# Single-residue replacements in a nanobody modelled against a mite fatty-acid binding protein

The starting design is a nanobody modelled against the cytosolic fatty-acid binding proteins domain-containing protein of Medioppia subpectinata, with its CDR2 lying along a target strand. All structures and binding outcomes described here are computed predictions, not measurements. Numbering is sequential along each chain.

Target sequence: MTDFTGTYKVVSADNFDAFLKELGANDDMVAKLDPSTGQLTIKKNGPVYTLIQTSAMFDREVQFELGKEYEDKHLDGSPVKGLVIADGNKLIQTACIDGKELEVVRELNGDELIVTASFNGAVANGVYQRV

Starting design: QVQLVESGGGLVQAGDSLRLSCAASGLTSSLYVMGWFRQAPGREREFVASIIDNTITLYGTDSVKGRFAISRDNAKNTMYLQMNSLKPEDTAVYYCAADKFVFSSDSAGYWGQGTQVTVSS

Predicted complex (target, then binder):
Amino acid sequence: MTDFTGTYKVVSADNFDAFLKELGANDDMVAKLDPSTGQLTIKKNGPVYTLIQTSAMFDREVQFELGKEYEDKHLDGSPVKGLVIADGNKLIQTACIDGKELEVVRELNGDELIVTASFNGAVANGVYQRV
Amino acid sequence: QVQLVESGGGLVQAGDSLRLSCAASGLTSSLYVMGWFRQAPGREREFVASIIDNTITLYGTDSVKGRFAISRDNAKNTMYLQMNSLKPEDTAVYYCAADKFVFSSDSAGYWGQGTQVTVSS
């Protein structure tokens, strides 16, 4: 099993503004979520993962077990059901929002975490470095 | 029906800490977001911070995030704002707010009556 645990700092981010806008974010919210200051921490305690996302004006923390549906939140604050599975070196997160699939794939190659986020035709890419 | 009551305001010195509380009653499951706004004399009300359960936290500025921490105790229906390293610029009336959606810069569905925070130099 690939060990995804660690703290990762953003090295590059592309097209996250378009991705966030498809999810319903306005310009003010896109600015608050600024990916250039992003950090991701993944922890594991037994079967439970904790995913912690921080940036200049935004913090998010969720817990999940692989293969088990969990409670998450849409950017508008409403509840959403999420699912995370592991496939080799990839963590694949999915959710259904308004009948459309949100997908976030986190692929670990050595100390580099490659993130691909897609929703409603918008695709964002990020590269994070383990620190 | 929804009532938000702030407490914990007061007069403090620059560099001090203060913890604001917002007791909520009448909340429904559709009111996912709680948060704080503030208004200084002669200025427009500005967003300070919001929280959705204990999952998502947003802050109005970098300066606030570095010094203030928002938290929520769902069992007590109480939200808190821990304010550290207070500056005279933080002097304002602080309002508790709630809504079914993440706050925009100028609106929330429900408001408290406000609590005064005064920071002397």

Binder Thr55, Thr57 and Tyr59 form backbone hydrogen bonds with target Glu61, Asp59 and Met57, respectively. Salt bridges join binder Asp53 to target Lys73 and binder framework residue Lys65 to target Asp59. CDR1 and CDR3 rest against the target stretch from Asp76 to Pro79. Each round alters the template, meaning the best design so far.

Round 1. With tyrosine in place of Phe103 in CDR3, predicted affinity is essentially unchanged. The phenylalanine has no steady partner, whereas the tyrosine reaches target Met29, but binder Val102 loses contact with target Asp76. Gain and loss may cancel, and the template keeps Phe103.

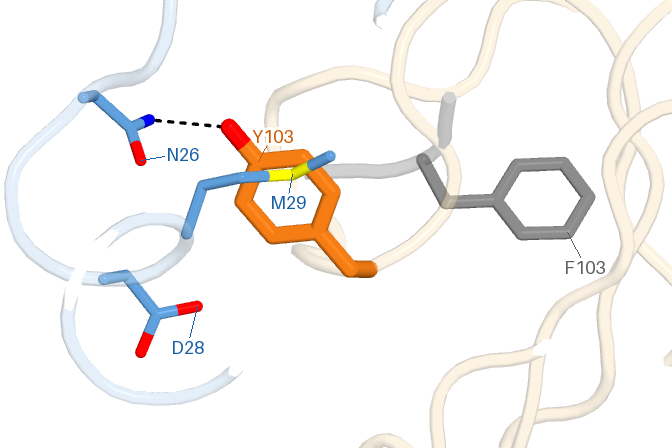
Tyrosine (orange) in place of Phe103 (gray), with target Asn26, Asp28 and Met29 (blue). Dashes in these pictures mark polar contacts in a single prediction; a bond that most other predictions lack is treated as absent in the text.

Round 2. Tyrosine in place of Thr57 in CDR2 gives higher predicted affinity. The backbone hydrogen bond to target Asp59 persists, and the tyrosine now also lies against that residue, plausibly reinforcing the strand pairing. Binder Leu58 gains contact with target Met29, while binder Lys65 trades packing against target Met57 for a hydrogen bond to the backbone of target Ala56. Tyr57 is carried forward.

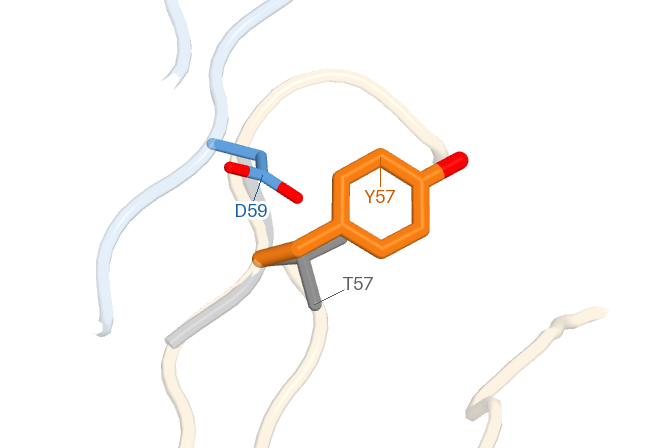
Tyrosine in place of Thr57, with target Asp59.

Round 3. With arginine in place of Ile56 in CDR2, predicted affinity is far lower. The isoleucine sits among target Phe58, Arg60 and Lys73, whereas the variant cannot be placed reliably on the target. A positive charge is probably unwelcome beside two basic residues. Ile56 stays.

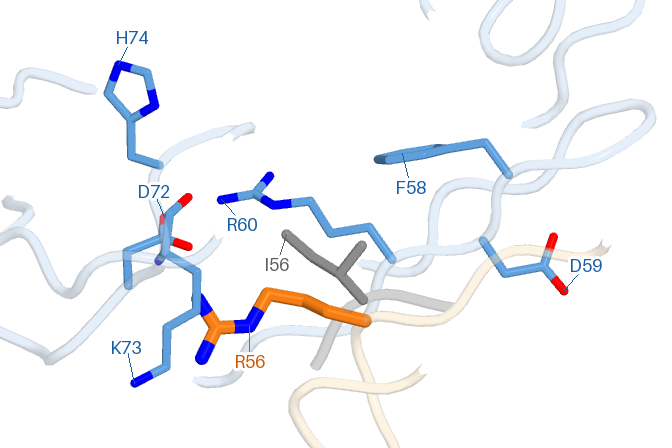
Arginine in place of Ile56, superimposed on the template's pose, with target Phe58, Arg60 and Lys73.

Round 4. Tyrosine in place of Ile52 in CDR2 lowers predicted affinity sharply. The isoleucine touches target Lys73 and Gly77, and no dependable binding arrangement emerges after the replacement. The ring may be too large for a site so near the target backbone. The template retains Ile52.

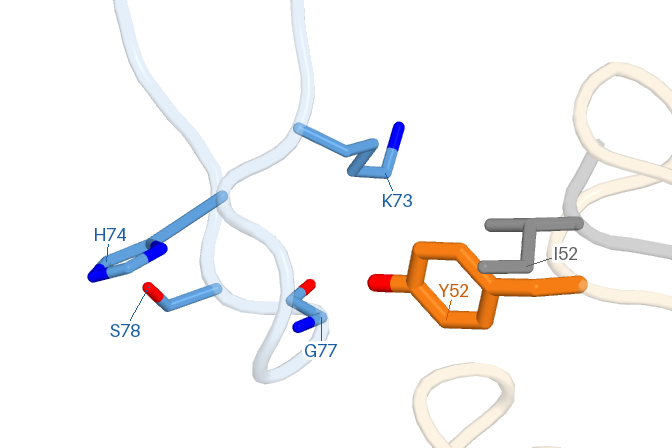
Tyrosine in place of Ile52, with target Lys73, His74, Gly77 and Ser78.

Round 5. For tyrosine in place of Leu58 in CDR2, predicted affinity is much lower. Leucine spans target Met29, in a helix, and target Phe58, in a strand; tyrosine keeps only the latter. Binder Thr55 also loses target Lys73, and binder Lys65 loses its hydrogen bond to target Ala56, suggesting that the larger side chain displaces its neighbours. Leu58 is kept.

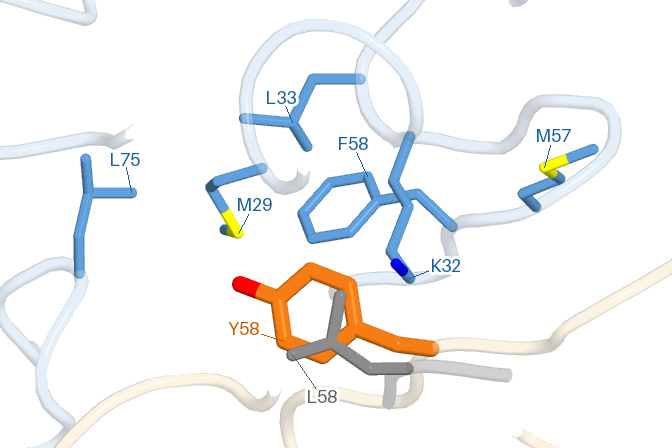
Tyrosine in place of Leu58, with target Met29, Lys32 and Phe58.

Round 6. Leucine in place of Val33 in CDR1 yields far lower predicted affinity. Valine only grazes target Asp76, and leucine finds no lasting partner. Contacts from binder Thr55, Leu58 and Lys65 to target Lys73, Met29 and Ala56, respectively, disappear. The compact valine may help position the binding loops, and it remains in the template.

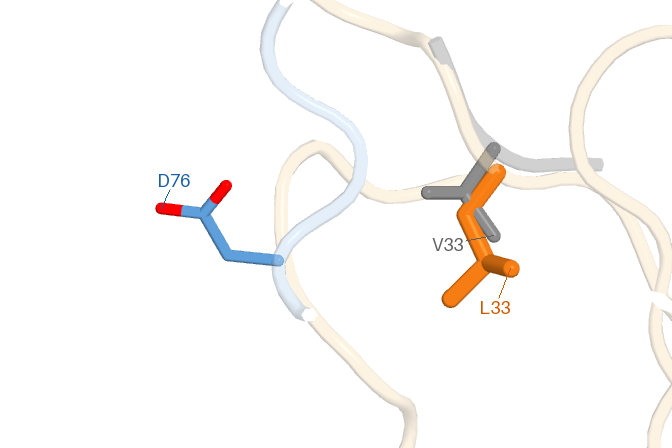
Leucine in place of Val33, with target Asp76.

Round 7. With phenylalanine in place of Tyr57, predicted affinity is lower. Both residues lie against target Asp59 and form the same backbone hydrogen bond with it. The tyrosine hydroxyl appears to matter, although the contacts do not show why. Tyr57 stays.

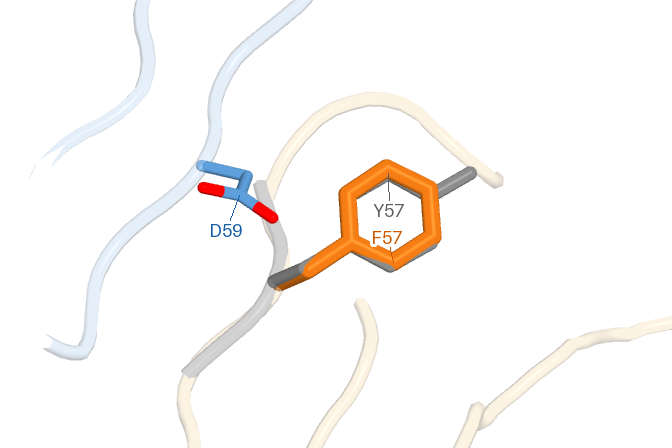
Phenylalanine in place of Tyr57, with target Asp59.

Round 8. Tyrosine in place of Val102 in CDR3 lowers predicted affinity. Valine rests on target Asp76 and shares a backbone hydrogen bond with it. Tyrosine instead reaches target Met29 and Leu75, hydrogen bonding to the latter's backbone, while binder Phe101 loses Asp76. The new contacts apparently do not compensate for releasing that loop residue, and Val102 is retained.

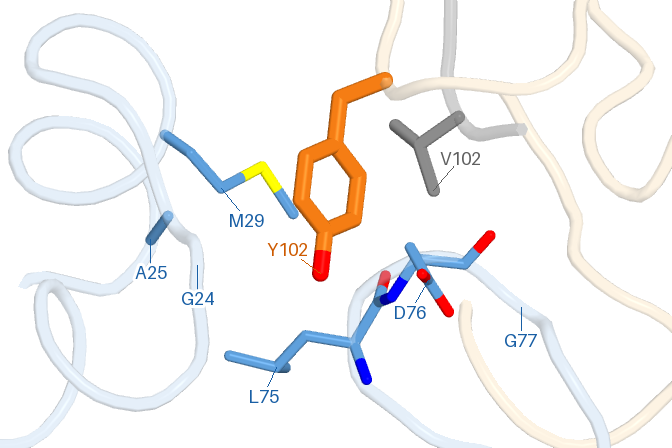
Tyrosine in place of Val102, with target Met29, Leu75 and Asp76.

Round 9. Phenylalanine in place of Tyr32 in CDR1 leaves predicted affinity much lower. Tyrosine covers target Gly77, Ser78 and Pro79, but phenylalanine meets only Gly77. Binder Phe103 gains target Met29, yet binder Ile52, Thr55 and Phe101 lose target Gly77, Lys73 and Asp76, respectively. The hydroxyl may help seat the ring, and with it the surrounding loops. The template keeps Tyr32.

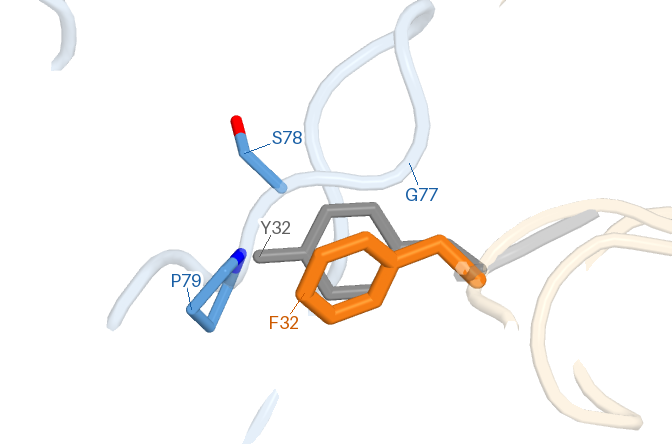
Phenylalanine in place of Tyr32, with target Gly77, Ser78 and Pro79.

Round 10. With proline in place of Ile56, predicted affinity is far lower. Where isoleucine contacts target Phe58, Arg60 and Lys73, the proline variant has no trustworthy modelled position. Proline restricts the backbone and lacks an amide hydrogen, so it probably distorts the segment that pairs with the target strand. The replacement is discarded.

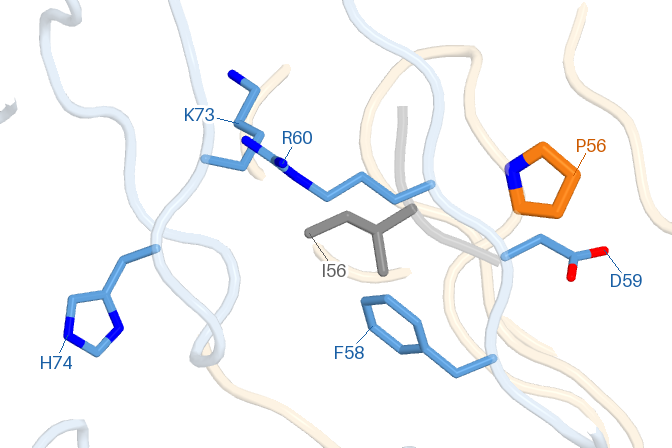
Proline in place of Ile56, superimposed on the template's pose, with target Phe58, Arg60 and Lys73.

Round 11. Phenylalanine in place of Leu58 results in lower predicted affinity. The ring keeps contact with target Phe58 but exchanges target Met29 for Lys32. Binder Thr55 leaves target Lys73, and hydrogen bonds from binder Lys65 to target Ala56 and from binder Val102 to target Asp76 are lost. Together with round 5, this suggests that aromatic rings fit here less well than leucine, which stays.

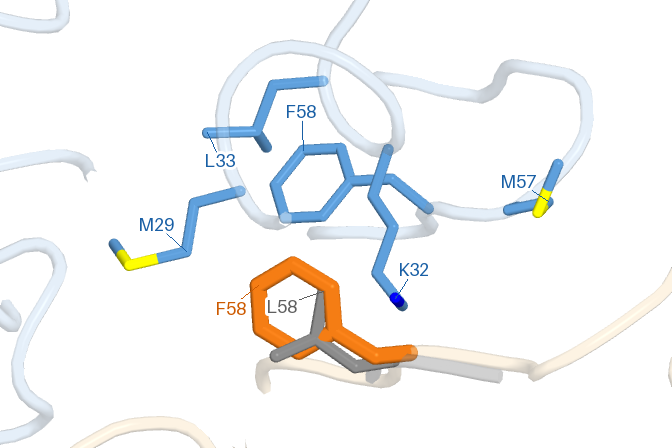
Phenylalanine in place of Leu58, with target Met29, Lys32 and Phe58.

Round 12. For histidine in place of Val33, predicted affinity is far lower. Valine's slight touch on target Asp76 gives way to no stable contact. Binder Leu58 gains target Lys32, but binder Tyr32 loses target Ser78 and Pro79, and binder Ile52 loses target Lys73. As with leucine, a larger residue here seems to disturb other parts of the interface. Val33 is kept.

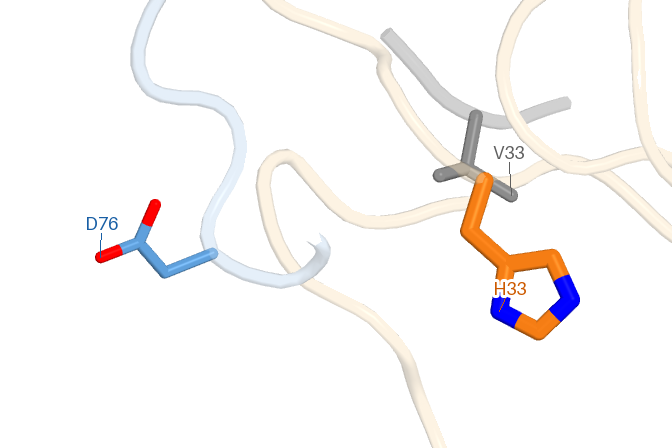
Histidine in place of Val33, with target Asp76.

Round 13. Isoleucine in place of Thr55 in CDR2 brings higher predicted affinity. The backbone hydrogen bond with target Glu61 and the contact with target Lys73 persist, and the side chain now also meets target Asp72. Isoleucine keeps the beta branching that suits a strand, and its larger nonpolar surface may pack better along the lysine's carbon chain. Ile55 enters the template.

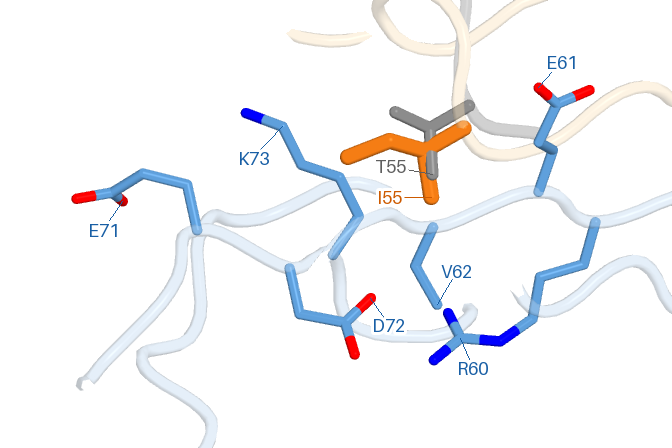
Isoleucine in place of Thr55, with target Glu61, Asp72 and Lys73.

Round 14. With valine in place of Ile52, predicted affinity is higher. Both residues touch target Lys73 and Gly77, and the only other change is a lost contact between binder Val102 and target Met29, so the contacts do not explain the gain. A tight site would be consistent with both this result and that of tyrosine in round 4. Val52 is carried forward.

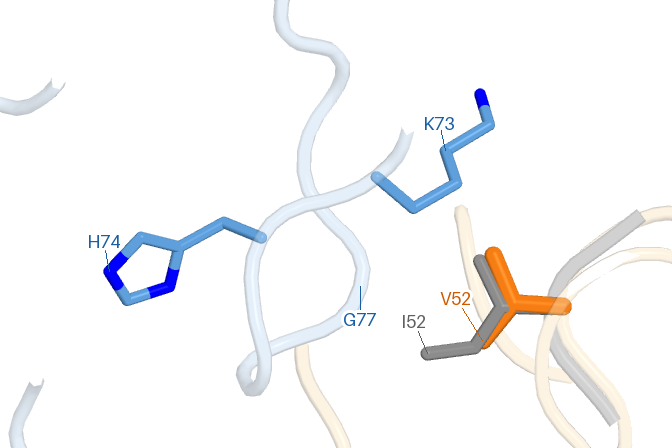
Valine in place of Ile52, with target Lys73, His74 and Gly77.

Round 15. Histidine in place of Tyr57 gives lower predicted affinity. The backbone hydrogen bond to target Asp59 survives, but the packing against it does not. Binder Leu58 shifts from target Met29 to Lys32, and binder Lys65 loses its hydrogen bond to target Ala56, largely reversing round 2. The smaller ring probably covers the strand less well, and Tyr57 remains.

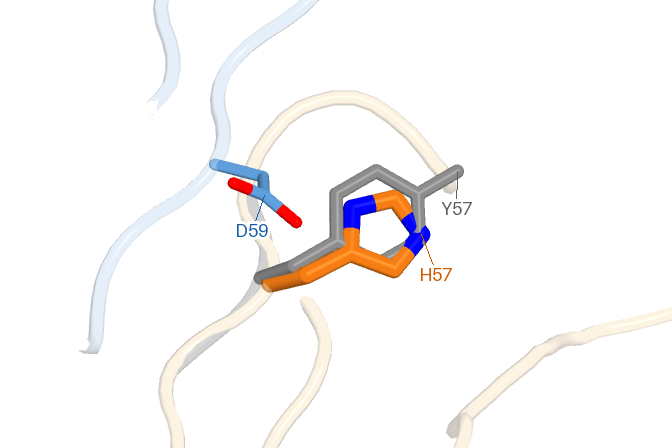
Histidine in place of Tyr57, with target Asp59.

The best design overall is the template from round 14, carrying Val52, Ile55 and Tyr57. Its predicted affinity is far higher than that of the starting design, and its interface is modelled with confidence.

Final design: QVQLVESGGGLVQAGDSLRLSCAASGLTSSLYVMGWFRQAPGREREFVASIVDNIIYLYGTDSVKGRFAISRDNAKNTMYLQMNSLKPEDTAVYYCAADKFVFSSDSAGYWGQGTQVTVSS

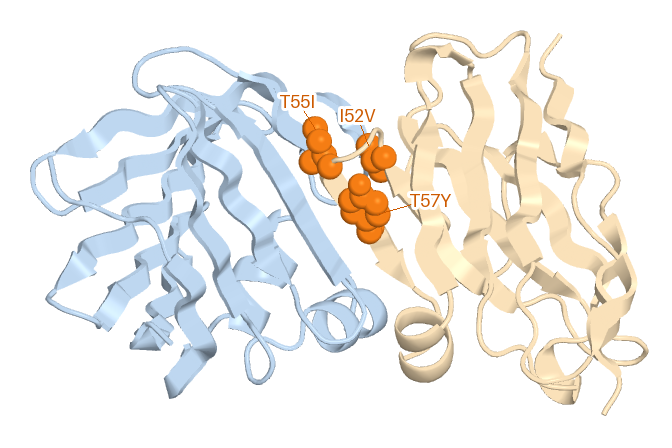
The final complex, with the target in pale blue, the binder in pale orange and the side chains that differ from the start as orange spheres.

The predictions favor a binder whose CDR2 pairs with the target backbone at Glu61, Asp59 and Met57 through binder positions 55, 57 and 59. Among the residues tried, they prefer isoleucine at 55 and 56 beside target Lys73, tyrosine at 57 over target Asp59, leucine at 58 between target Met29 and Phe58, and a small valine at 52. Outside CDR2, they favor binder Tyr32 across target Gly77 to Pro79, a compact Val33, and Val102 alongside Phe101 on target Asp76. The salt bridges from binder Asp53 and Lys65 persist, although neither position is varied. The predictions argue against added bulk at binder positions 33 and 52, arginine or proline at 56, aromatic rings at 58, tyrosine at 102, and removal of the tyrosine hydroxyl at 32 or 57.